The target is a DUF4376 domain-containing protein from Alphaproteobacteria, and the sequence used here may be a single domain of it. The binder is a nanobody (VHH) of 120 residues.

Target sequence: MIDFAQDPEFRRRRDHDAVNAERTRRLEAGSIFTVPGYGDVALQARLQDMVTLSGLLDGAQARIAAGDVTTIKRFRDRDNTDHLLTPPQIAQMVQIGTAWVEAVYNASWDIKKLDPVPADFTDDGHWPPVR

Starting nanobody: QVQLQESGGGLVQPGGSLRLSCAASGSISSINLMGWYRQTPGNQRELVATISSEGGTIYADSLKGRFTISRENAENTVYLQMNSLKPEDTAIYYCKYIYLDPGNKLSSYWGQGTQVTVSS

Structure prediction before any mutation:
């Protein structure tokens, strides 16, 4: 009888899935980011949020390319707070938030390189800080 | 730099089906979303569907049940199966690739678009 719980490859896959789940929880919980010249905005990175942020960036970049750096756009954040942002502020907000998303992914990949995956991988010390 | 090659558009009668495809090449990222947007004259591009490199999907609410997005990661290709097509689905369909650049920069790339026309 094969005990899959004792198979090293099965345990490694289980542990990698657990790291991926922890990454998802952290991305969806999000963080607070300071947008230069504006203030703090709370963002989260569910799949829908990434689609929305990409669309906001597209629109902001189009306005900047047309010489419009002043037209205010309302953005409602993770905590349902409305923000009034210029095109450069929207672009900065999106880039700051997605830099954090990449850092969360890099942390998950660094953890998965360890063999075995550390038992304490859910401790905040393994992940980018949040506010 | 990412290049997108769209195909599969055309003229179809109401109730018909089409399958769009979009192949991405170039500097492909591990973290990406690929999807379809559509545009009618005088309007902004609207989301149709998006699928992540990990398989998560989003559909526009008005299209649920008729359209299905899927992807083949080995080929960096996404597909949009469009069933039960209606005249209001007539639009230019654009593939979009959303990508986190190794510089912590969100980037997006658009295809050239493929026309879908649903008419008697």
């Amino acid at each position: 009888m094969i005990d899959f719980a004792q198979d090293p490859e099965f345990r490694r896959r289980r542990d990698h899935d657990a790291v991926n789940a922890e990454r998802t929880r952290r991305l969806e919980a999000g963080s607070i980011f300071t947008v230069p010249g504006y203030g703090d905005v709370a963002l989260q990175a569910r799949l829908q949020d990434m689609v929305t942020l990409s669309g906001l960036l597209d629109g902001a970049q189009a306005r900047i390319a047309a010489g419009d750096v002043t037209t205010i756009k309302r953005f409602r954040d993770r905590d349902n707070t409305d923000h009034l942002l210029t095109p450069p502020q929207i672009a900065q907000m999106v880039q700051i938030g997605t830099a954090w998303v990449e850092a969360v992914y890099n942390a998950s990949w660094d953890i998965k390189k360890l063999d075995p995956v550390p038992a304490d991988f859910t401790d905040d010390g393994h992940w980018p800080p949040v506010r | 730099q990412v290049q997108l090659q769209e195909s599969g558009g055309g003229l179809v009668q109401p109730g018909g089906s089409l399958r769009l495809s979009c192949a991405a090449s170039g500097s492909i990222s591990s973290i990406n979303l690929m999807g379809w947007y559509r545009q009618t004259p005088g309007n902004q591009r609207e989301l149709v569907a998006t699928i992540s490199s990990e398989g998560g999907t989003i559909y526009a609410d008005s299209l649920k049940g008729r359209f299905t997005i899927s992807r083949e990661n080995a080929e960096n290709t996404v597909y949009l199966q469009m069933n039960s097509l209606k005249p209001e689905d007539t639009a230019i369909y654009y593939c979009k690739y959303i990508y986190l650049d190794p510089g912590n920069k969100l980037s997006s790339y658009w295809g050239q678009g493929t026309q879908v026309t649903v008419s008697s």

Residues are numbered sequentially along each chain, without an antibody numbering scheme. The site on the target is helical. It includes a stretch from Leu47 to Asp58, another from Val94 to Trp109, and Arg23, and it mixes hydrophobic side chains with polar and charged ones.

In the starting model, the nanobody's CDR1 sets Ile31 against target Tyr105 and Trp109, and Leu33 against target Leu47. CDR2 meets target Leu47, Gln48 and Val51 and forms a salt bridge with Arg23, while CDR3 reaches both helical stretches.

All structures are computed, and every gain, loss or preservation of binding is a computational judgment, not a measurement. Each variant is made from the best design so far, called the incumbent, and is compared with it.

## Variant 1: I58S

I58S, in CDR2, is predicted to be strongly deleterious. The binder's Ile58 lies against target Leu47 and Gln48, whereas serine reaches only Leu47. Elsewhere, binder Leu100 loses target Val101, and binder Asn104 gains a backbone hydrogen bond to target Thr98. A small polar side chain probably covers too little of the surface that isoleucine buries. The starting design remains the incumbent.

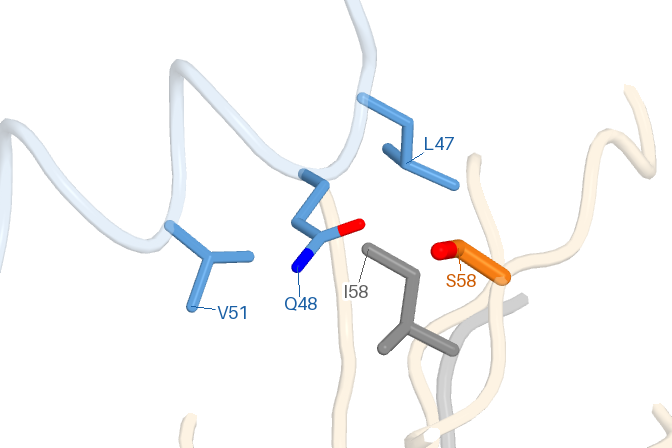
The I58S substitution beside target Leu47, Gln48 and Val51, with the old side chain in gray, the new one in orange and target residues in blue. Here and below, any dashes link polar atoms that lie close in one sampled model; a bond that most other predictions lack is treated as absent in the text.

## Variant 2: S30R+L100F

S30R+L100F is expected to enhance affinity. In CDR1, Ser30 only grazes target Trp109, but arginine rests against it, a suitable pairing of a long, cationic side chain with an aromatic ring. In CDR3, Leu100 contacts target Val101 and Glu102, while phenylalanine turns to Met50, whose flexible thioether is a common partner for aromatic groups. Binder Asn104 loses its backbone hydrogen bond to target Glu102.

Either new contact could account for the gain, and the two cannot be credited separately. Both substitutions are carried forward in the new incumbent.

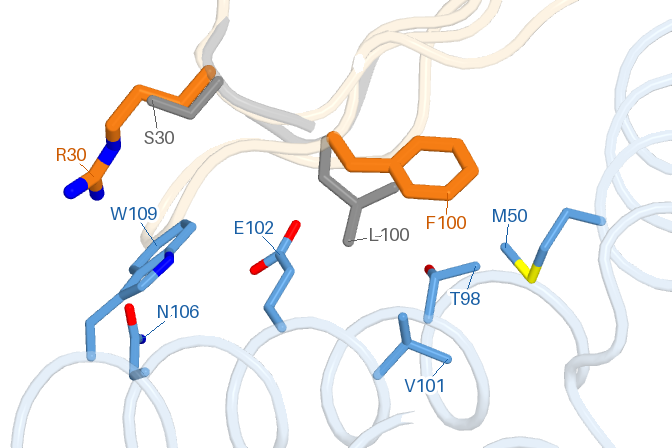
S30R+L100F, shown with target Met50, Thr98, Val101, Glu102, Asn106 and Trp109.

## Variant 3: G56A

G56A, in CDR2, is predicted to be neutral. Glycine and alanine both sit at the fringe of target Leu47, so the added methyl group finds little to bury. Binder Asn104 regains its backbone hydrogen bond to target Glu102, without evident benefit. The incumbent keeps Gly56.

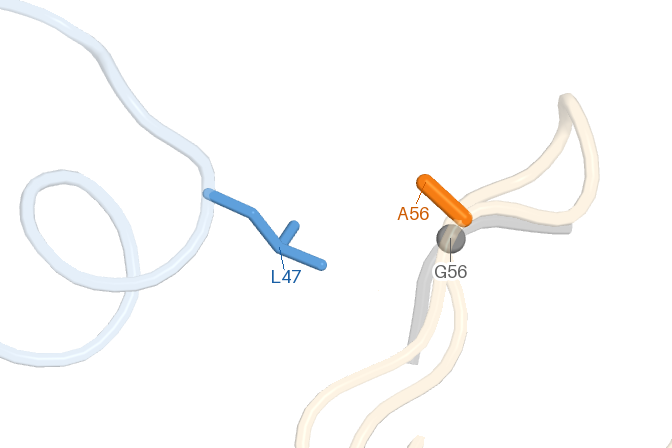
G56A next to target Leu47.

## Variant 4: K96L

K96L, in CDR3, is expected to reduce affinity sharply. The binder's Lys96 donates a hydrogen bond to target Ser54 and forms a salt bridge with Asp58, and leucine can do neither. The variant yields no reliable model of the complex, so its contacts cannot be described. The result suggests that the lysine's charged tip helps fix the nanobody on this helix, and Lys96 is retained.

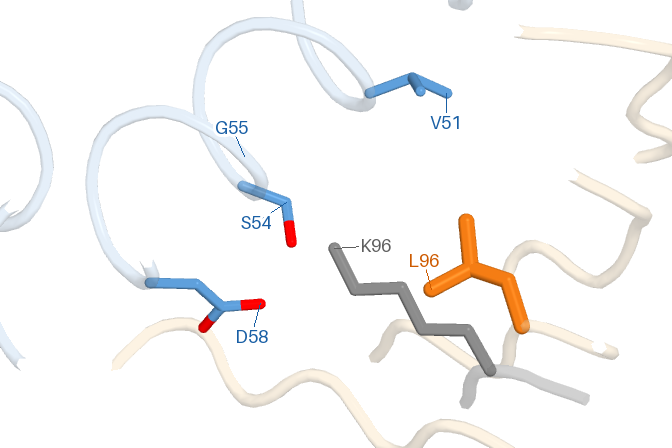
K96L, with target Val51, Ser54, Gly55 and Asp58.

## Variant 5: I58K

The CDR2 substitution I58K is predicted to be deleterious. Like isoleucine, lysine contacts target Leu47 and Gln48. Binder Thr50 also gains a contact with Leu47, while binder Leu106 loses one with target Leu57. Reach alone therefore seems insufficient at position 58. Lysine is flexible and brings a charge with no modelled partner, which may make it a poorer cover for this patch. Ile58 stays.

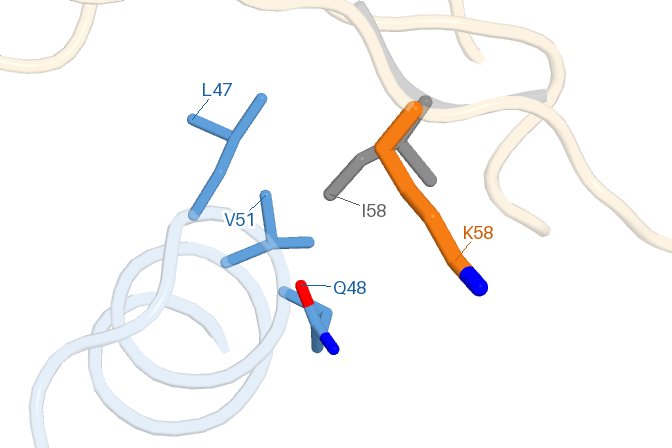
I58K among target Leu47, Gln48 and Val51.

## Variant 6: K96Q+F100Y

K96Q+F100Y, both in CDR3, is predicted to be highly deleterious. Glutamine at 96 only brushes target Ser54, and both the hydrogen bond and the salt bridge to Asp58 are gone. Tyrosine at 100 keeps phenylalanine's contact with target Met50 and adds Thr98 and Val101. Target Gln95 loses its contact with binder Lys105 and its backbone hydrogen bond with binder Leu106.

In light of K96L, removal of the lysine is the likelier cause, although the effect of Tyr100 alone is unknown. Neither substitution is kept.

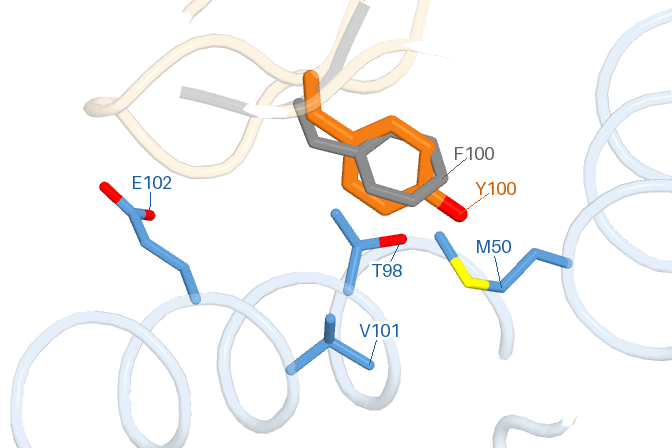
F100Y, with target Met50, Thr98, Val101 and Glu102.

## Variant 7: T57D

T57D, in CDR2, is expected to leave affinity essentially unchanged. Threonine has only marginal contact with target Leu47, and the same is true of aspartate. A side chain this peripheral can probably keep its charge in water, neither helping nor disturbing the interface. The incumbent retains Thr57.

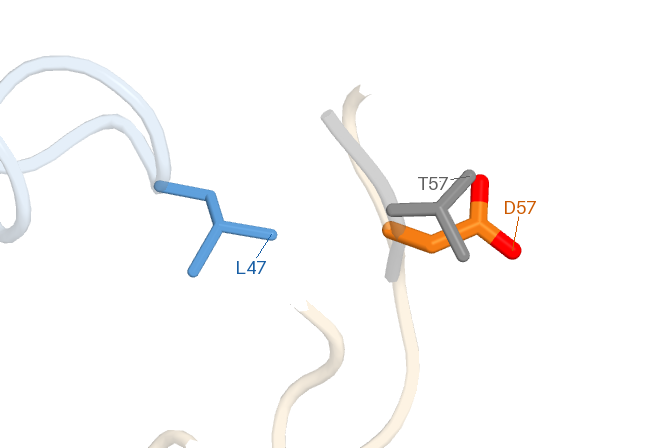
T57D near target Leu47.

## Variant 8: E54R

E54R, also in CDR2, is expected to reduce affinity. The binder's Glu54 forms a salt bridge with target Arg23, and the substitution puts a second positive charge close to that arginine. Exchanging attraction for repulsion is the natural explanation, though the variant does not show how much each contributes. Glu54 is kept.

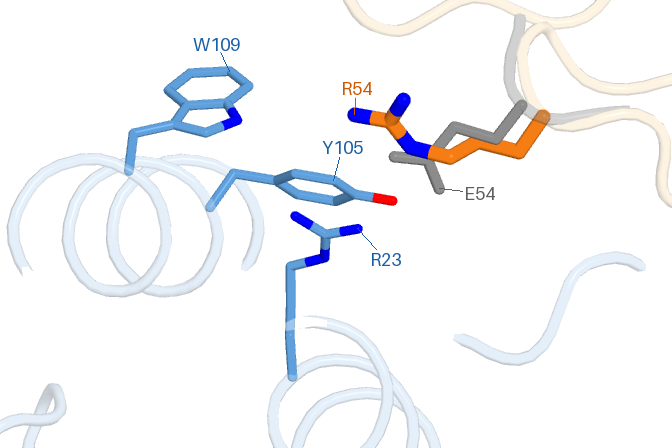
E54R, with target Arg23, Tyr105 and Trp109.

## Variant 9: I98L

In CDR3, I98L is predicted to be deleterious. Both side chains lie against target Ser54, so the contacts do not explain the difference. Isoleucine branches closer to the backbone than leucine and favors extended conformations, which might give a better fit or a steadier loop. The incumbent keeps Ile98.

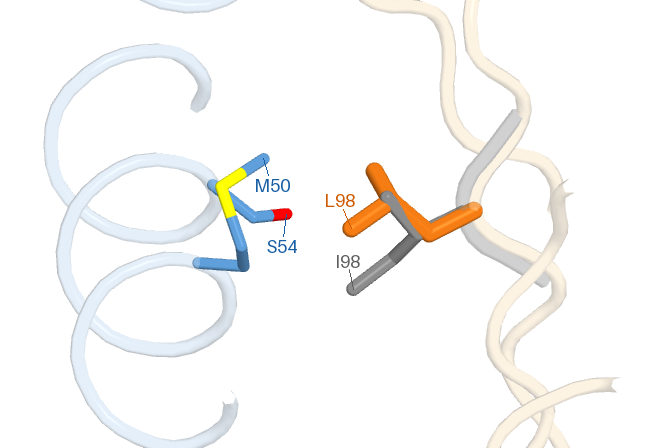
I98L beside target Met50 and Ser54.

## Variant 10: I58Y

For I58Y, in CDR2, the predicted effect is neutral. Tyrosine preserves isoleucine's contacts with target Leu47 and Gln48, and binder Thr50 gains a contact with Leu47. Taken with the serine and lysine variants, this suggests that position 58 needs a substantial, uncharged side chain, which can be aliphatic or aromatic. With no gain from the ring, Ile58 remains.

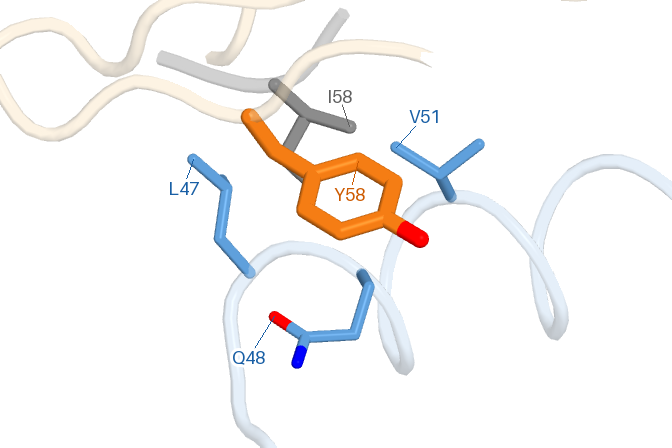
I58Y, with target Leu47, Gln48 and Val51.

## Variant 11: L33T

L33T, in CDR1, is expected to reduce affinity greatly. The binder's Leu33 makes a hydrophobic contact with target Leu47, which the shorter, more polar threonine scarcely reaches. No other contact changes, so the loss probably comes from leaving a gap against this nonpolar side chain. Leu33 is retained.

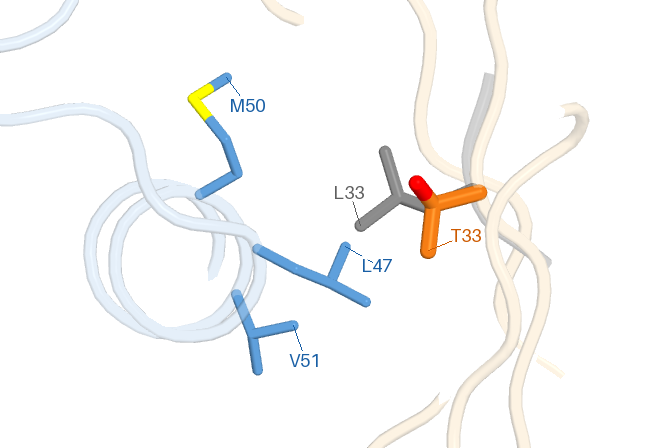
L33T facing target Leu47, Met50 and Val51.

## Variant 12: K105Y

The CDR3 substitution K105Y is predicted to be neutral. The binder's lysine lies along target Gln95, and tyrosine keeps that contact while extending to Ala99. Next to it, binder Leu106 gains target Val94 but loses its backbone hydrogen bond to Gln95. The gains and the loss may cancel, and the positive charge at 105 appears dispensable. The incumbent is unchanged.

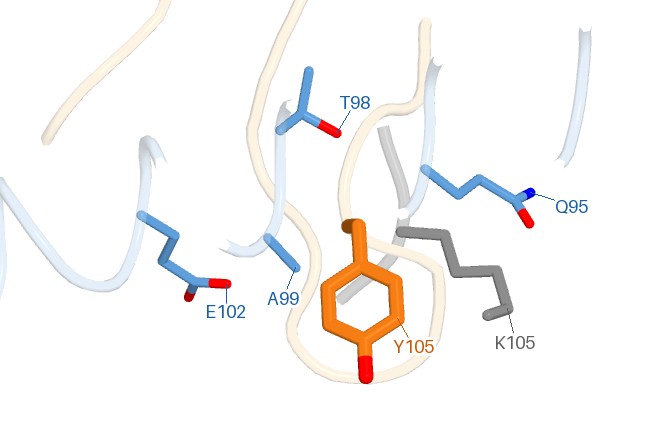
K105Y, with target Gln95, Thr98, Ala99 and Glu102.

## Variant 13: G103D+S108I

G103D+S108I, both in CDR3, is predicted to be deleterious. Position 103 stays at the margin of target Glu102, but now carries a charge of the same sign. At 108, serine's hydrogen bond to target Asp58 gives way to isoleucine's nonpolar contacts with Ser54, Leu57 and Asp58. Binder Leu33 gains target Met50, and binder Lys105 loses target Gln95.

Covering a carboxylate while removing its hydrogen bond donor can be costly, as can replacing a loop glycine with an acid near another acid. The variant cannot distinguish these explanations, and both substitutions are discarded.

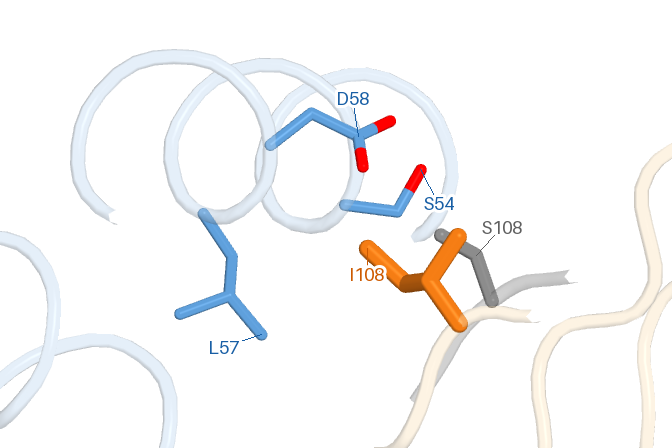
S108I, with target Ser54, Leu57 and Asp58.

## Variant 14: L106F

L106F, in CDR3, is predicted to be beneficial. In the incumbent, Leu106 contacts target Leu57 and Thr98. Phenylalanine gives up Leu57, keeps Thr98 and reaches Met50, Ser54 and Val94, while the backbone hydrogen bond to target Gln95 persists. The broad ring thus spans both helical stretches, and probably fills the largely nonpolar space between them more completely. This variant becomes the incumbent.

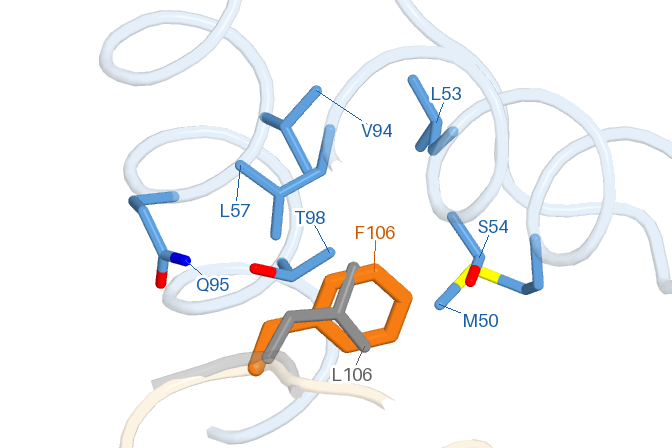
L106F amid target Met50, Leu53, Ser54, Leu57, Val94, Gln95 and Thr98.

## Variant 15: N104G

N104G, in the same loop, is expected to enhance affinity. Neither asparagine nor glycine makes more than glancing contact with target Glu102, and binder Phe100 loses its contact with target Met50, so the contacts offer no reason for the gain. Glycine allows backbone angles that are less favorable for other residues and may relieve strain in CDR3. Gly104 is carried forward in the new incumbent.

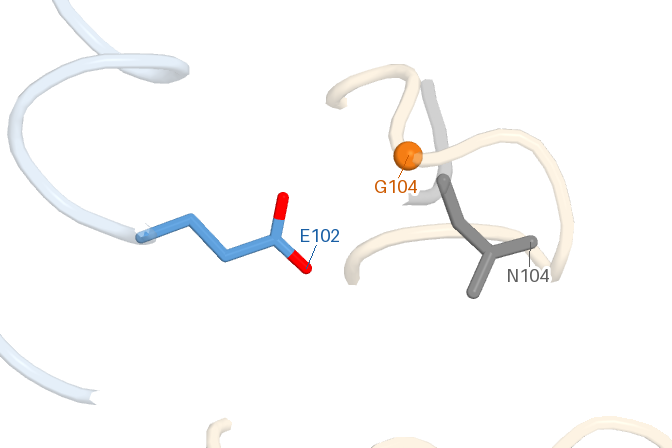
N104G next to target Glu102.

## Variant 16: G56P

G56P, in CDR2, is expected to reduce affinity. Proline, like glycine, stays at the edge of target Leu47. Binder Glu54 gains a contact with target Tyr105, and binder Phe100 with target Met50 and Val101, none of which explains a loss. Since alanine is tolerated here, the cause may be proline's constrained backbone or its lack of an amide hydrogen. Gly56 is kept.

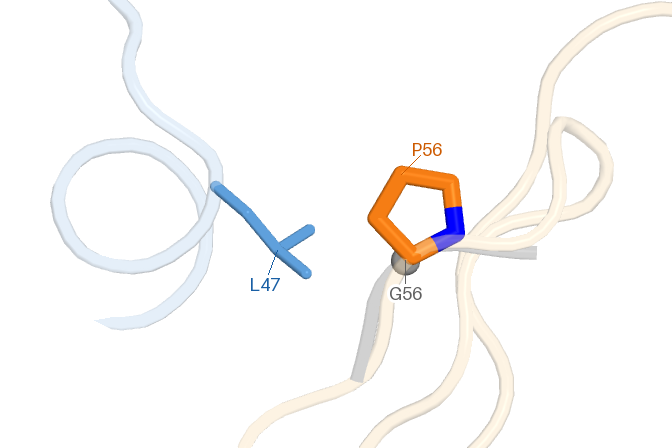
G56P near target Leu47.

## Variant 17: F106M

F106M, in CDR3, is predicted to be deleterious. In the incumbent, Phe106 contacts target Met50, Leu53, Ser54, Val94 and Thr98. Methionine retains Ser54, Thr98 and the backbone hydrogen bond to Gln95, but exchanges the rest for Leu57, much like the original leucine. Binder Phe100 shifts from target Glu102 to Met50, and binder Gly103 and Gly104 form backbone hydrogen bonds to target Glu102 and Thr98, respectively. These apparently do not make up for the ring's wider coverage, and Phe106 stays.

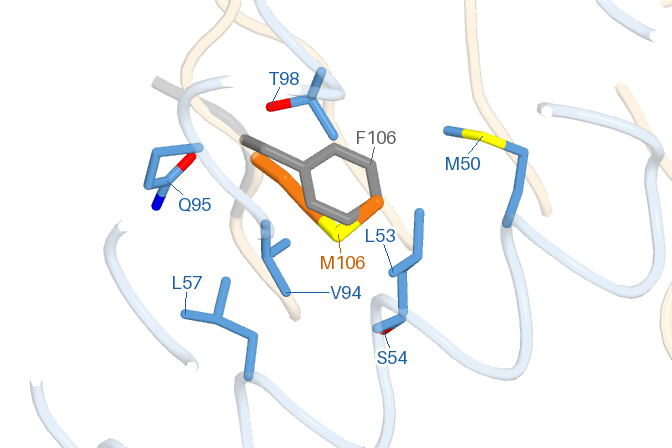
F106M, with target Met50, Leu53, Ser54, Leu57, Val94, Gln95 and Thr98.

## The resulting design and its target

The best design overall is variant 15, which carries S30R+L100F+N104G+L106F. It is predicted to bind far better than the starting nanobody, and its interface is modelled with confidence.

Final nanobody: QVQLQESGGGLVQPGGSLRLSCAASGSISRINLMGWYRQTPGNQRELVATISSEGGTIYADSLKGRFTISRENAENTVYLQMNSLKPEDTAIYYCKYIYFDPGGKFSSYWGQGTQVTVSS

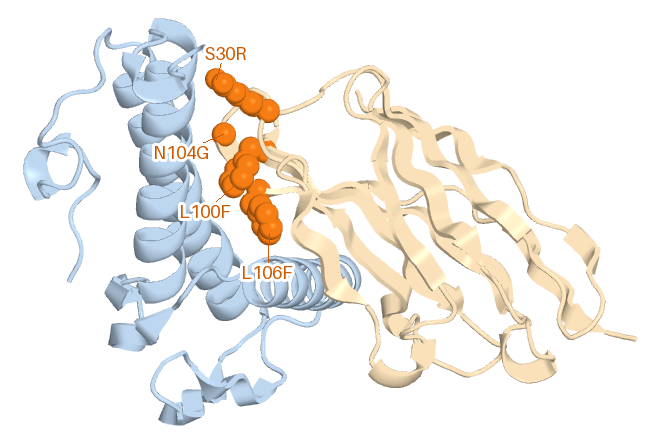
The final complex, with the target in pale blue, the binder in pale orange and the side chains that differ from the start as orange spheres.

The predictions favor a binder that covers the target's nonpolar surfaces with well-fitting side chains. Around target Leu47, that means leucine at binder position 33 and a large, uncharged residue such as isoleucine or tyrosine at 58. Between the helical stretches, phenylalanine at 106 is preferred to leucine or methionine, and against target Ser54, isoleucine at 98 is preferred to leucine. Binder Arg30 on target Trp109 and binder Phe100 on target Thr98 and Glu102 are supported only as a pair. Binder Ile31 and Thr50 also line the interface but remain untested.

The predictions also favor complementary charges: binder Lys96 for target Ser54 and Asp58, and binder Glu54 for target Arg23. With less certainty, they favor keeping the hydrogen bond from binder Ser108 to target Asp58. Glycine is preferred to asparagine at binder position 104, while positions 56, 57 and 105 accept the alanine, aspartate and tyrosine tried there, without gain.

The changes to avoid in the binder are removal of the lysine at 96, small polar residues at 33 or 58, a positive charge at 54 or 58, and proline at 56. Added contacts are not enough in themselves, since several variants gain them and are still predicted to bind less well.